The starting design is a helical minibinder of 66 residues that lays its second and third helices against an anti-sigma factor antagonist from Streptomyces.

Target sequence: MSLPQLNVYRRDRLSRTLITLAGEIDLETAPLVSASLCACLYEGVRTIDVDLTAVTFCDVSGLNAFLRTSEQATRAGGTLRLHHPPRSLRRILTLTGYAFLLNGHPASTDAGTPAPQPPAPQPPAPLSAGPR

Starting binder: MTPREYAARRGAAGTLPSFLEASFQFLEELRAEAPSEEEFRRREREAYREMNEVIGEFYRREARAQ

The structures and binding effects described here all come from computational prediction, and none from laboratory measurement.

On binder helix 2, L16 and P17 sit by the target's T96, F24 rests on a largely hydrophobic target patch of V60, L63, N64, L67 and Y98, and E28 forms a salt bridge with target R68. On helix 3, Y48, M51, N52 and I55 surround target V60, while R45 reaches target L27 and Y59 meets target R91 and L95. Each step mutates the baseline, the best design so far.

## Step 1: Proline in helix 2

The binder's E21 only grazes target Y98. What does E21P do?

Predicted affinity is much higher, and this becomes the baseline. P21 lies against target T96 and Y98, and the binder shifts, bringing L16 to target I92 and L20 to target T96 while Y59 leaves its old partners. A compact nonpolar ring probably suits this surface better than a charged carboxylate.

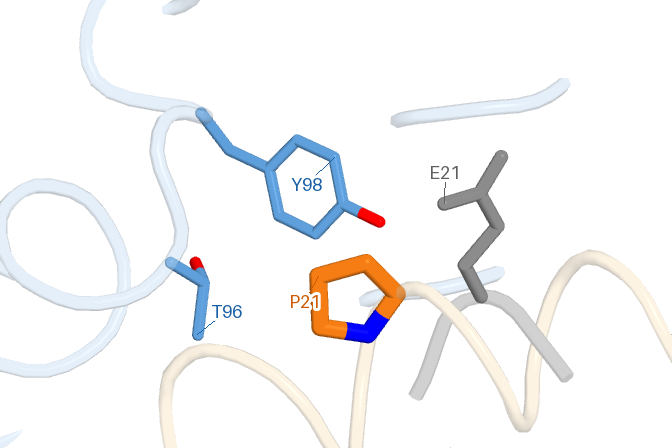
E21P beside target T96 and Y98, with the old side chain in gray, the new one in orange and target residues in blue. Only one of the repeated predictions is pictured each time, with dashes for its possible hydrogen bonds; some don't hold up in repeat predictions, and the text doesn't count them.

## Step 2: Three rings

Binder P21 touches target T96 and Y98, and F58 lies on target R91, I92 and L95. Y48 covers target L27, V60 and S61 and hydrogen-bonds to N64. How do P21S, Y48R and F58I fare together?

They come out far behind in the prediction, with no reliable placement of the binder. Removing three rings probably costs too much packing, though no single mutation can be blamed.

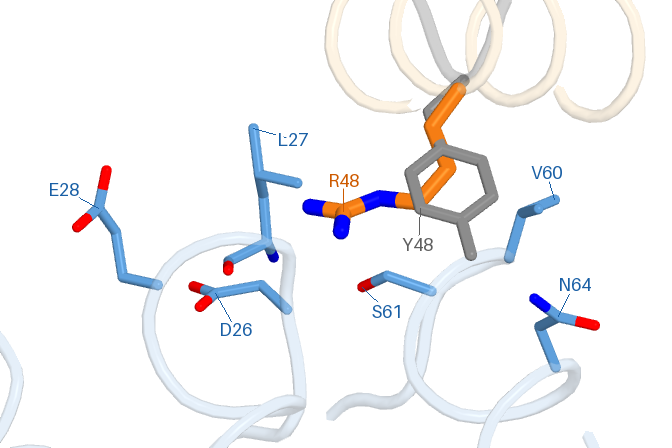
Y48R laid onto the earlier design's pose, near target D26, L27, E28, V60, S61 and N64.

## Step 3: Along helix 3

Binder I55 contacts target V60 and I92, while G56 has no steady partner. Y59 now touches target F57, S88 and I92 and hydrogen-bonds to the backbone of C58. What follows from I55T, G56A and Y59L?

The trio is predicted to stabilize the complex and is carried forward. In a shifted pose, T55 keeps the same partners, and L59 meets target R91 and I92, with a backbone hydrogen bond to R91. Binder E44 also reaches target L27. Alanine may steady the helix and leucine may seat it better, but their contributions cannot be separated.

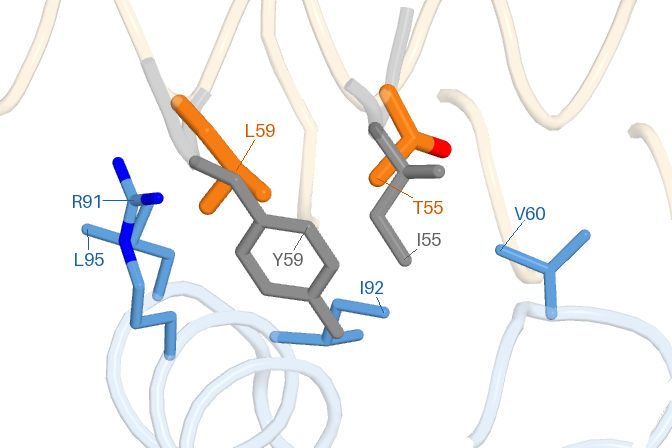
Y59L and I55T with target V60, R91, I92 and L95, the old binder laid onto the new pose.

## Step 4: Tryptophan at 51

Binder M51 leans on target V60. What happens with the larger side chain of M51W?

It is expected to reduce affinity sharply. W51 still touches target V60, but binder F24 loses target L63, N64 and L67. The rigid indole seems to disturb neighboring packing without finding new partners.

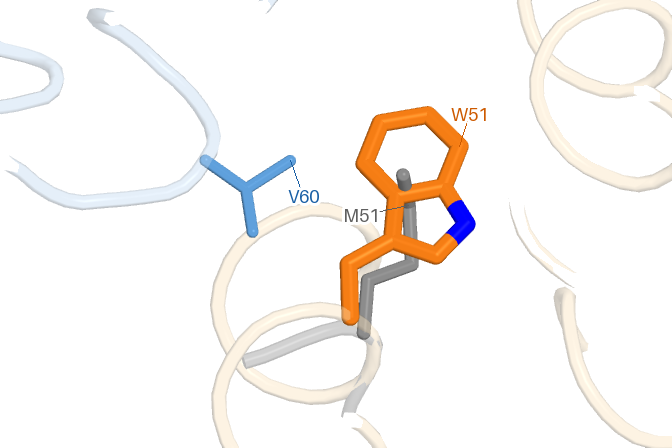
M51W at target V60, with the old binder overlaid on the new pose.

## Step 5: Two aromatics and a charge

Binder F24 sits on target L63, N64, L67 and Y98, E28 pairs with target R68, and Y48 spans target L27, V60, S61 and N64. Where do F24V, E28Q and Y48M leave the design?

Predicted affinity is far lower, and no dependable pose emerges. The combined loss of two aromatic faces, a hydroxyl and a salt-bridging charge is the likely cause.

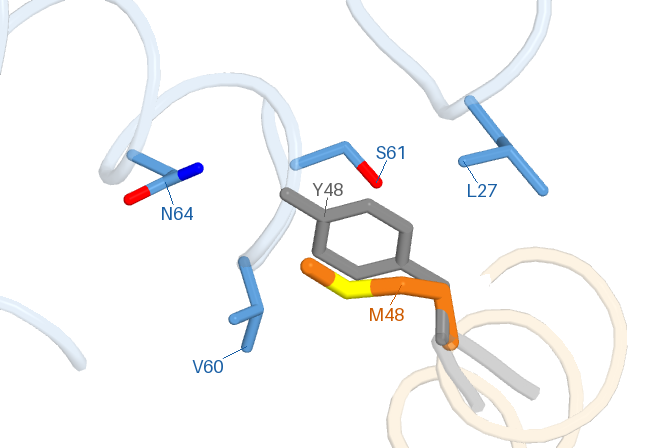
Y48M among target L27, V60, S61 and N64.

## Step 6: Tryptophan at 52

Binder N52 hydrogen-bonds to target D59 and to the backbone of target V60. Is N52W a good trade?

The mutation is predicted to destabilize the complex severely. W52 spreads over target F57, D59, V60 and I92 but makes neither hydrogen bond. Extra surface apparently cannot compensate for leaving those polar groups without their partner.

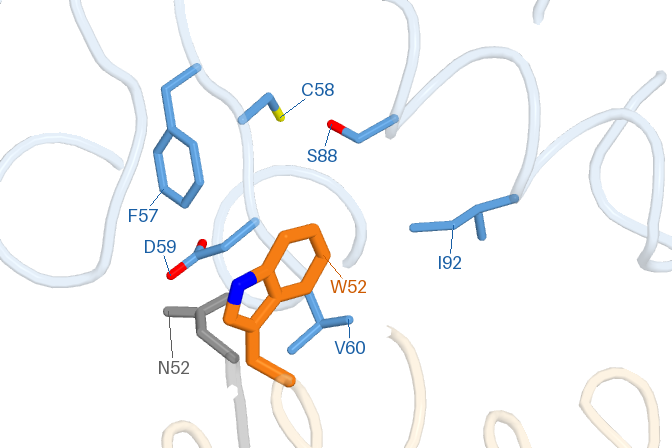
N52W with target F57, C58, D59, V60, S88 and I92.

## Step 7: Leucine at 24

The ring of binder F24 contacts target L63, N64, L67 and Y98. How does F24L, still hydrophobic, compare?

It comes out behind in the prediction. L24 retains only target N64 and Y98, and binder R31 ends up near target R68, another positive charge. Leucine probably lacks the reach to cover the patch.

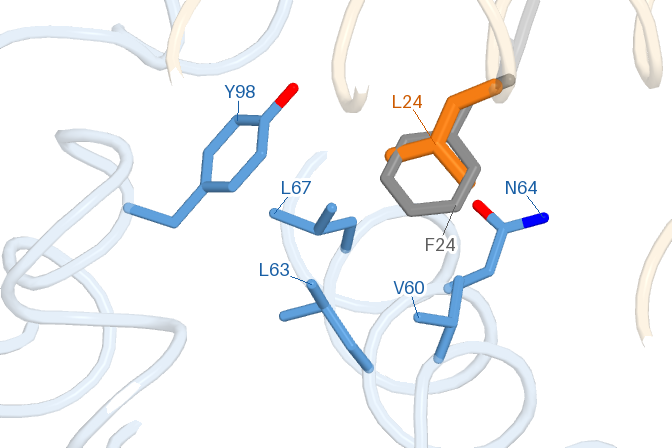
F24L against target V60, L63, N64, L67 and Y98.

## Step 8: Isoleucine at 24

F24I offers that same target patch a side chain that branches nearer the backbone. What does this shape do?

Predicted affinity is lower than the baseline's. I24 touches only target N64, and binder R31 again approaches target R68. Together, the two aliphatic variants suggest that this site needs a broad ring as well as hydrophobicity.

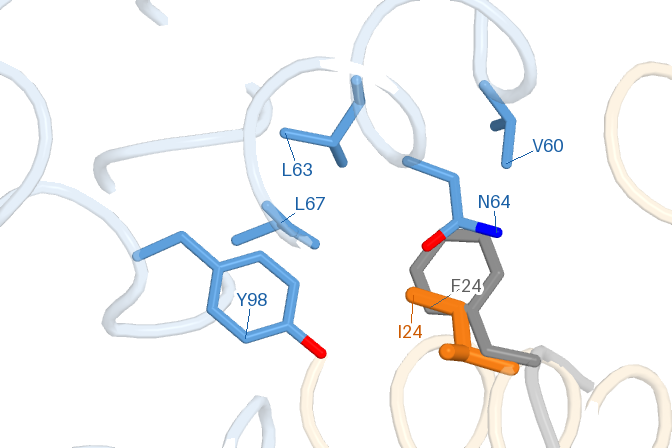
F24I facing target V60, L63, N64, L67 and Y98.

## Step 9: Across both helices

Binder P17 rests on target T96, F24 occupies its patch, and A63 just brushes target R91. What comes of P17A, F24Y and A63E?

The combination is expected to enhance affinity and becomes the baseline. Y24 keeps target N64, L67 and Y98 and adds a hydrogen bond to the backbone of target V60. E63 forms a salt bridge with target R91, while A17 makes only faint contact. Either new polar interaction could explain the gain, and this step isolates neither.

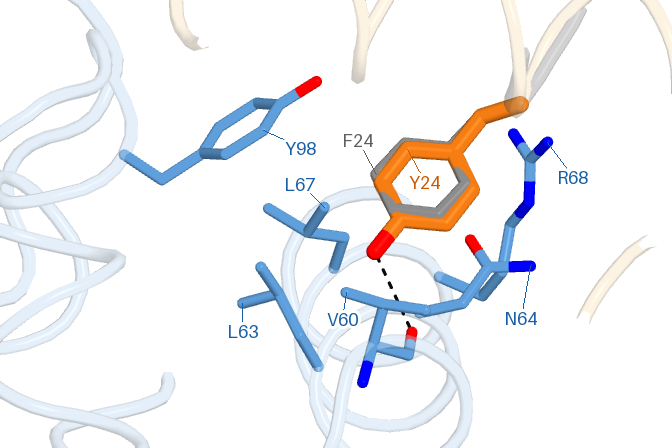
F24Y with target V60, L63, N64, L67, R68 and Y98.

## Step 10: Methionine at 55

Binder T55 sits against target V60 and I92. How does the longer side chain of T55M fit?

The variant falls far behind in the prediction. M55 has the same partners, but the binder moves: L20 loses target V60, and P21 and Y24 both lose target Y98. The added length may lever helix 2 out of position.

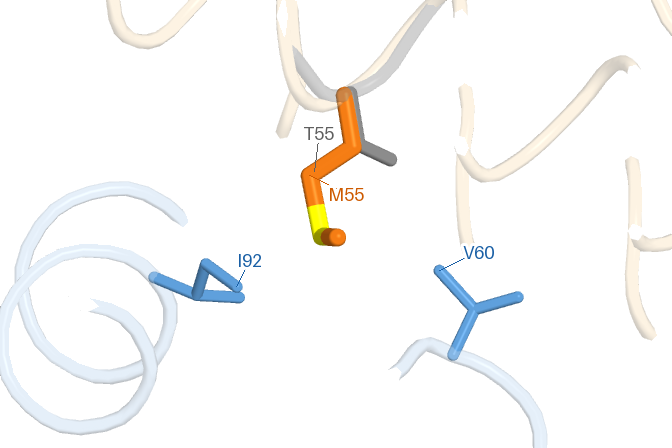
T55M by target V60 and I92, with the old binder superimposed on the new pose.

## Step 11: Positions 16, 21 and 59

Binder L16 covers target I92, L95 and T96, P21 touches target Y98, and L59 meets target R91. What do L16Y, P21V and L59W bring?

They are predicted to destabilize the complex greatly. W59 makes broad contact around target F57, S88 and I92 and hydrogen-bonds to the backbone of target T56. In the altered pose, however, Y16 keeps only target I92, V21 has no steady partner, and Y24 trades its bond to target V60 for one to N64. The new patch plausibly comes at the expense of helix 2's fit.

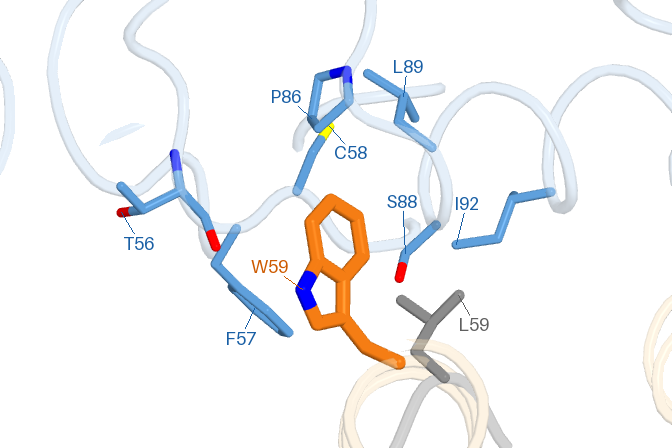
L59W with target T56, F57, C58, P86, S88, L89 and I92, the old binder placed on the new pose.

## Step 12: Positions 24, 26 and 48

Binder Y24 and Y48 supply ring packing and hydrogen bonds to target V60 and N64, respectively, while F26 has no lasting target contact. What is the effect of Y24L, F26L and Y48E?

Predicted affinity is much lower. L24 loses the backbone bond and target L67. E48 hydrogen-bonds to target S61 and N64 but no longer covers V60. Polar bonds probably cannot replace the lost rings, and F26L might also affect the binder's own fold.

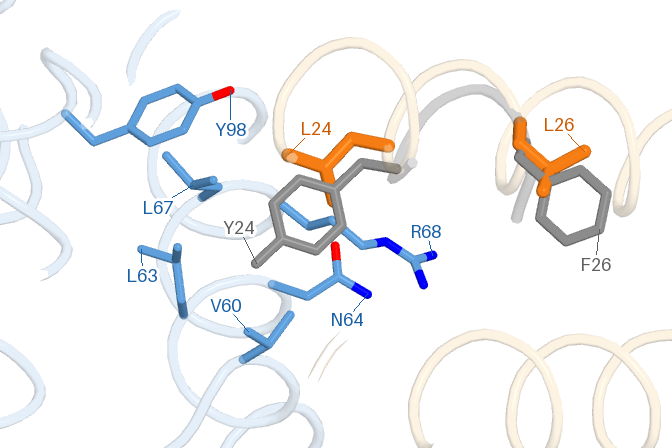
Y24L and F26L shown with target V60, L63, N64, L67, R68 and Y98.

## Step 13: Positions 24, 27 and 63

Binder Y24 lies on target N64, L67 and Y98, the binder's own L27 skims target N64, and E63 pairs with target R91. How do Y24R, L27T and E63Y turn out?

They are expected to reduce affinity greatly. The pose shifts, R24 hardly reaches target N64 and L67, and neither T27 nor Y63 holds a contact. Arginine likely suits a hydrophobic patch beside target R68 poorly, though the lost salt bridge may matter too.

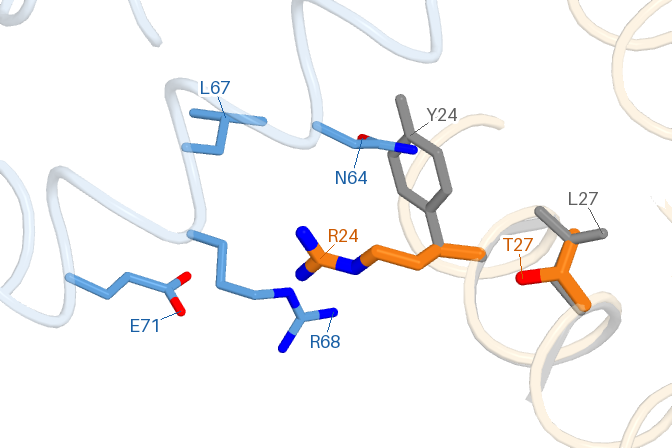
Y24R and L27T near target N64, L67, R68 and E71, with the old binder laid onto the new pose.

## Step 14: Aspartate at 63

Binder E63 both rests against target R91 and pairs with its charge. Does shortening it through E63D matter?

Predicted affinity is essentially unchanged, and the baseline keeps E63. D63 preserves the salt bridge without the packing, suggesting that charge counts for more than length here.

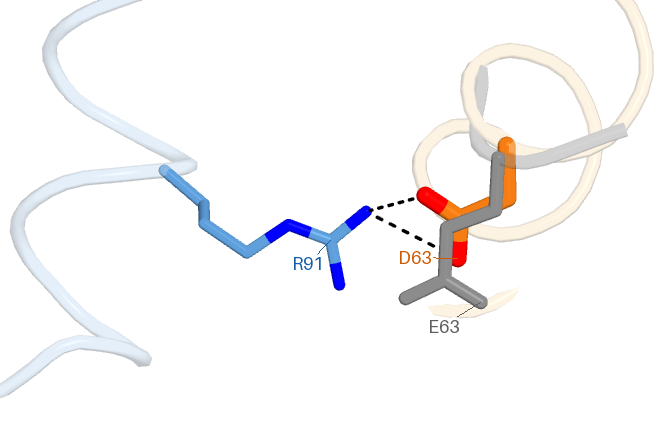
E63D next to target R91.

## Step 15: Glutamine at 24

Binder Y24 bonds to the backbone of target V60 while covering N64, L67 and Y98. What does the amide of Y24Q do there?

This mutation comes out behind in the prediction. Q24 touches and hydrogen-bonds to target N64 alone, and binder P21 loses target Y98. A hydrogen bond without the ring's coverage appears insufficient.

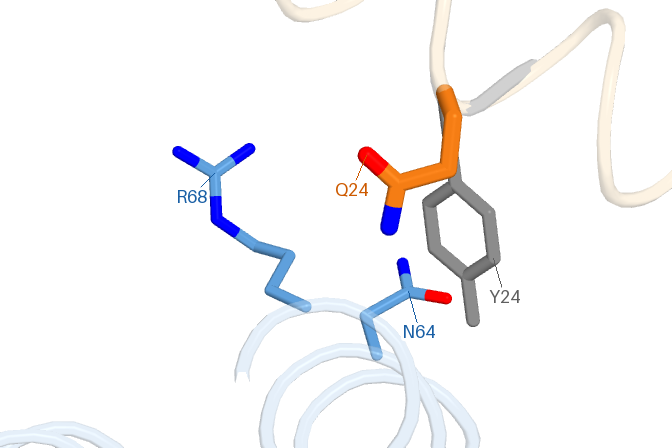
Y24Q with target N64 and R68, the old binder overlaid on the new pose.

## Step 16: Three close relatives

Binder L20 touches target V60, Y48 hydrogen-bonds to target N64, and E63 pairs with target R91. How much do L20I, Y48F and E63Q change?

Together they are predicted to destabilize the complex substantially. I20 adds target T96, and F48 keeps its neighbors but loses the hydrogen bond. Q63 scarcely meets target R91, and P21 slips off target Y98. The missing polar interactions are plausible causes, although branching at position 20 could contribute.

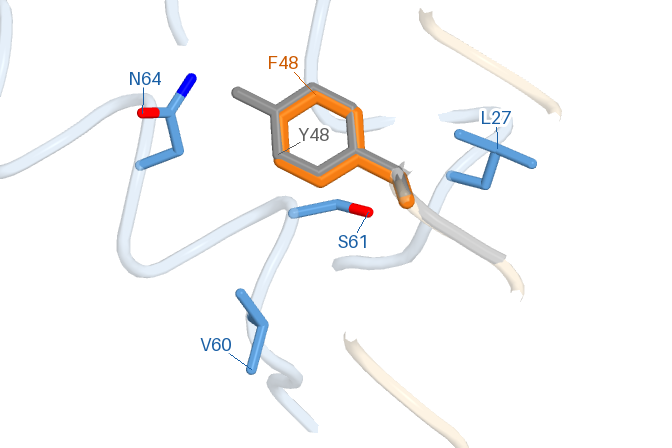
Y48F among target L27, V60, S61 and N64, with the old binder placed on the new pose.

## What this target wants

The best design is the one from step 9, carrying P17A, E21P, F24Y, I55T, G56A, Y59L and A63E. Its predicted affinity is far higher than the starting design's, and its interface is modelled with confidence.

Final binder: MTPREYAARRGAAGTLASFLPASYQFLEELRAEAPSEEEFRRREREAYREMNEVTAEFLRREERAQ

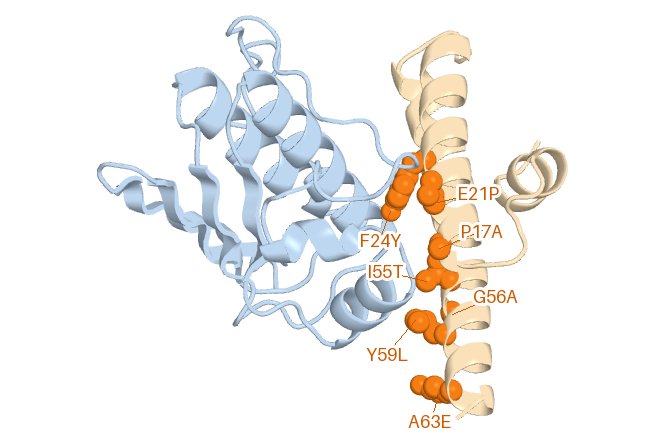
The final complex, with the target in pale blue, the binder in pale orange and side chains that differ from the start as orange spheres.

The predictions favor a binder that encloses target V60 and N64 with both packing and hydrogen bonds. Binder position 24 prefers an aromatic ring, since leucine, isoleucine and glutamine each fall short as single mutations. Position 52 favors asparagine, bonded to target D59 and the V60 backbone, over tryptophan. Tyrosine looks well suited to position 48, though it is only ever replaced alongside other residues.

Around that center, the predictions favor proline at 21 against target Y98, the one gain traced to a single mutation. The best model also has leucines at 16, 20 and 59 for nonpolar contact, and an acid at 63 facing target R91, where glutamate and aspartate serve about equally.

The predictions argue against tryptophan at 51 or 52, methionine at 55, and removing several rings or polar partners at once. A side chain that touches more of the target can still lower predicted affinity, apparently when it costs hydrogen bonds or unseats helix 2.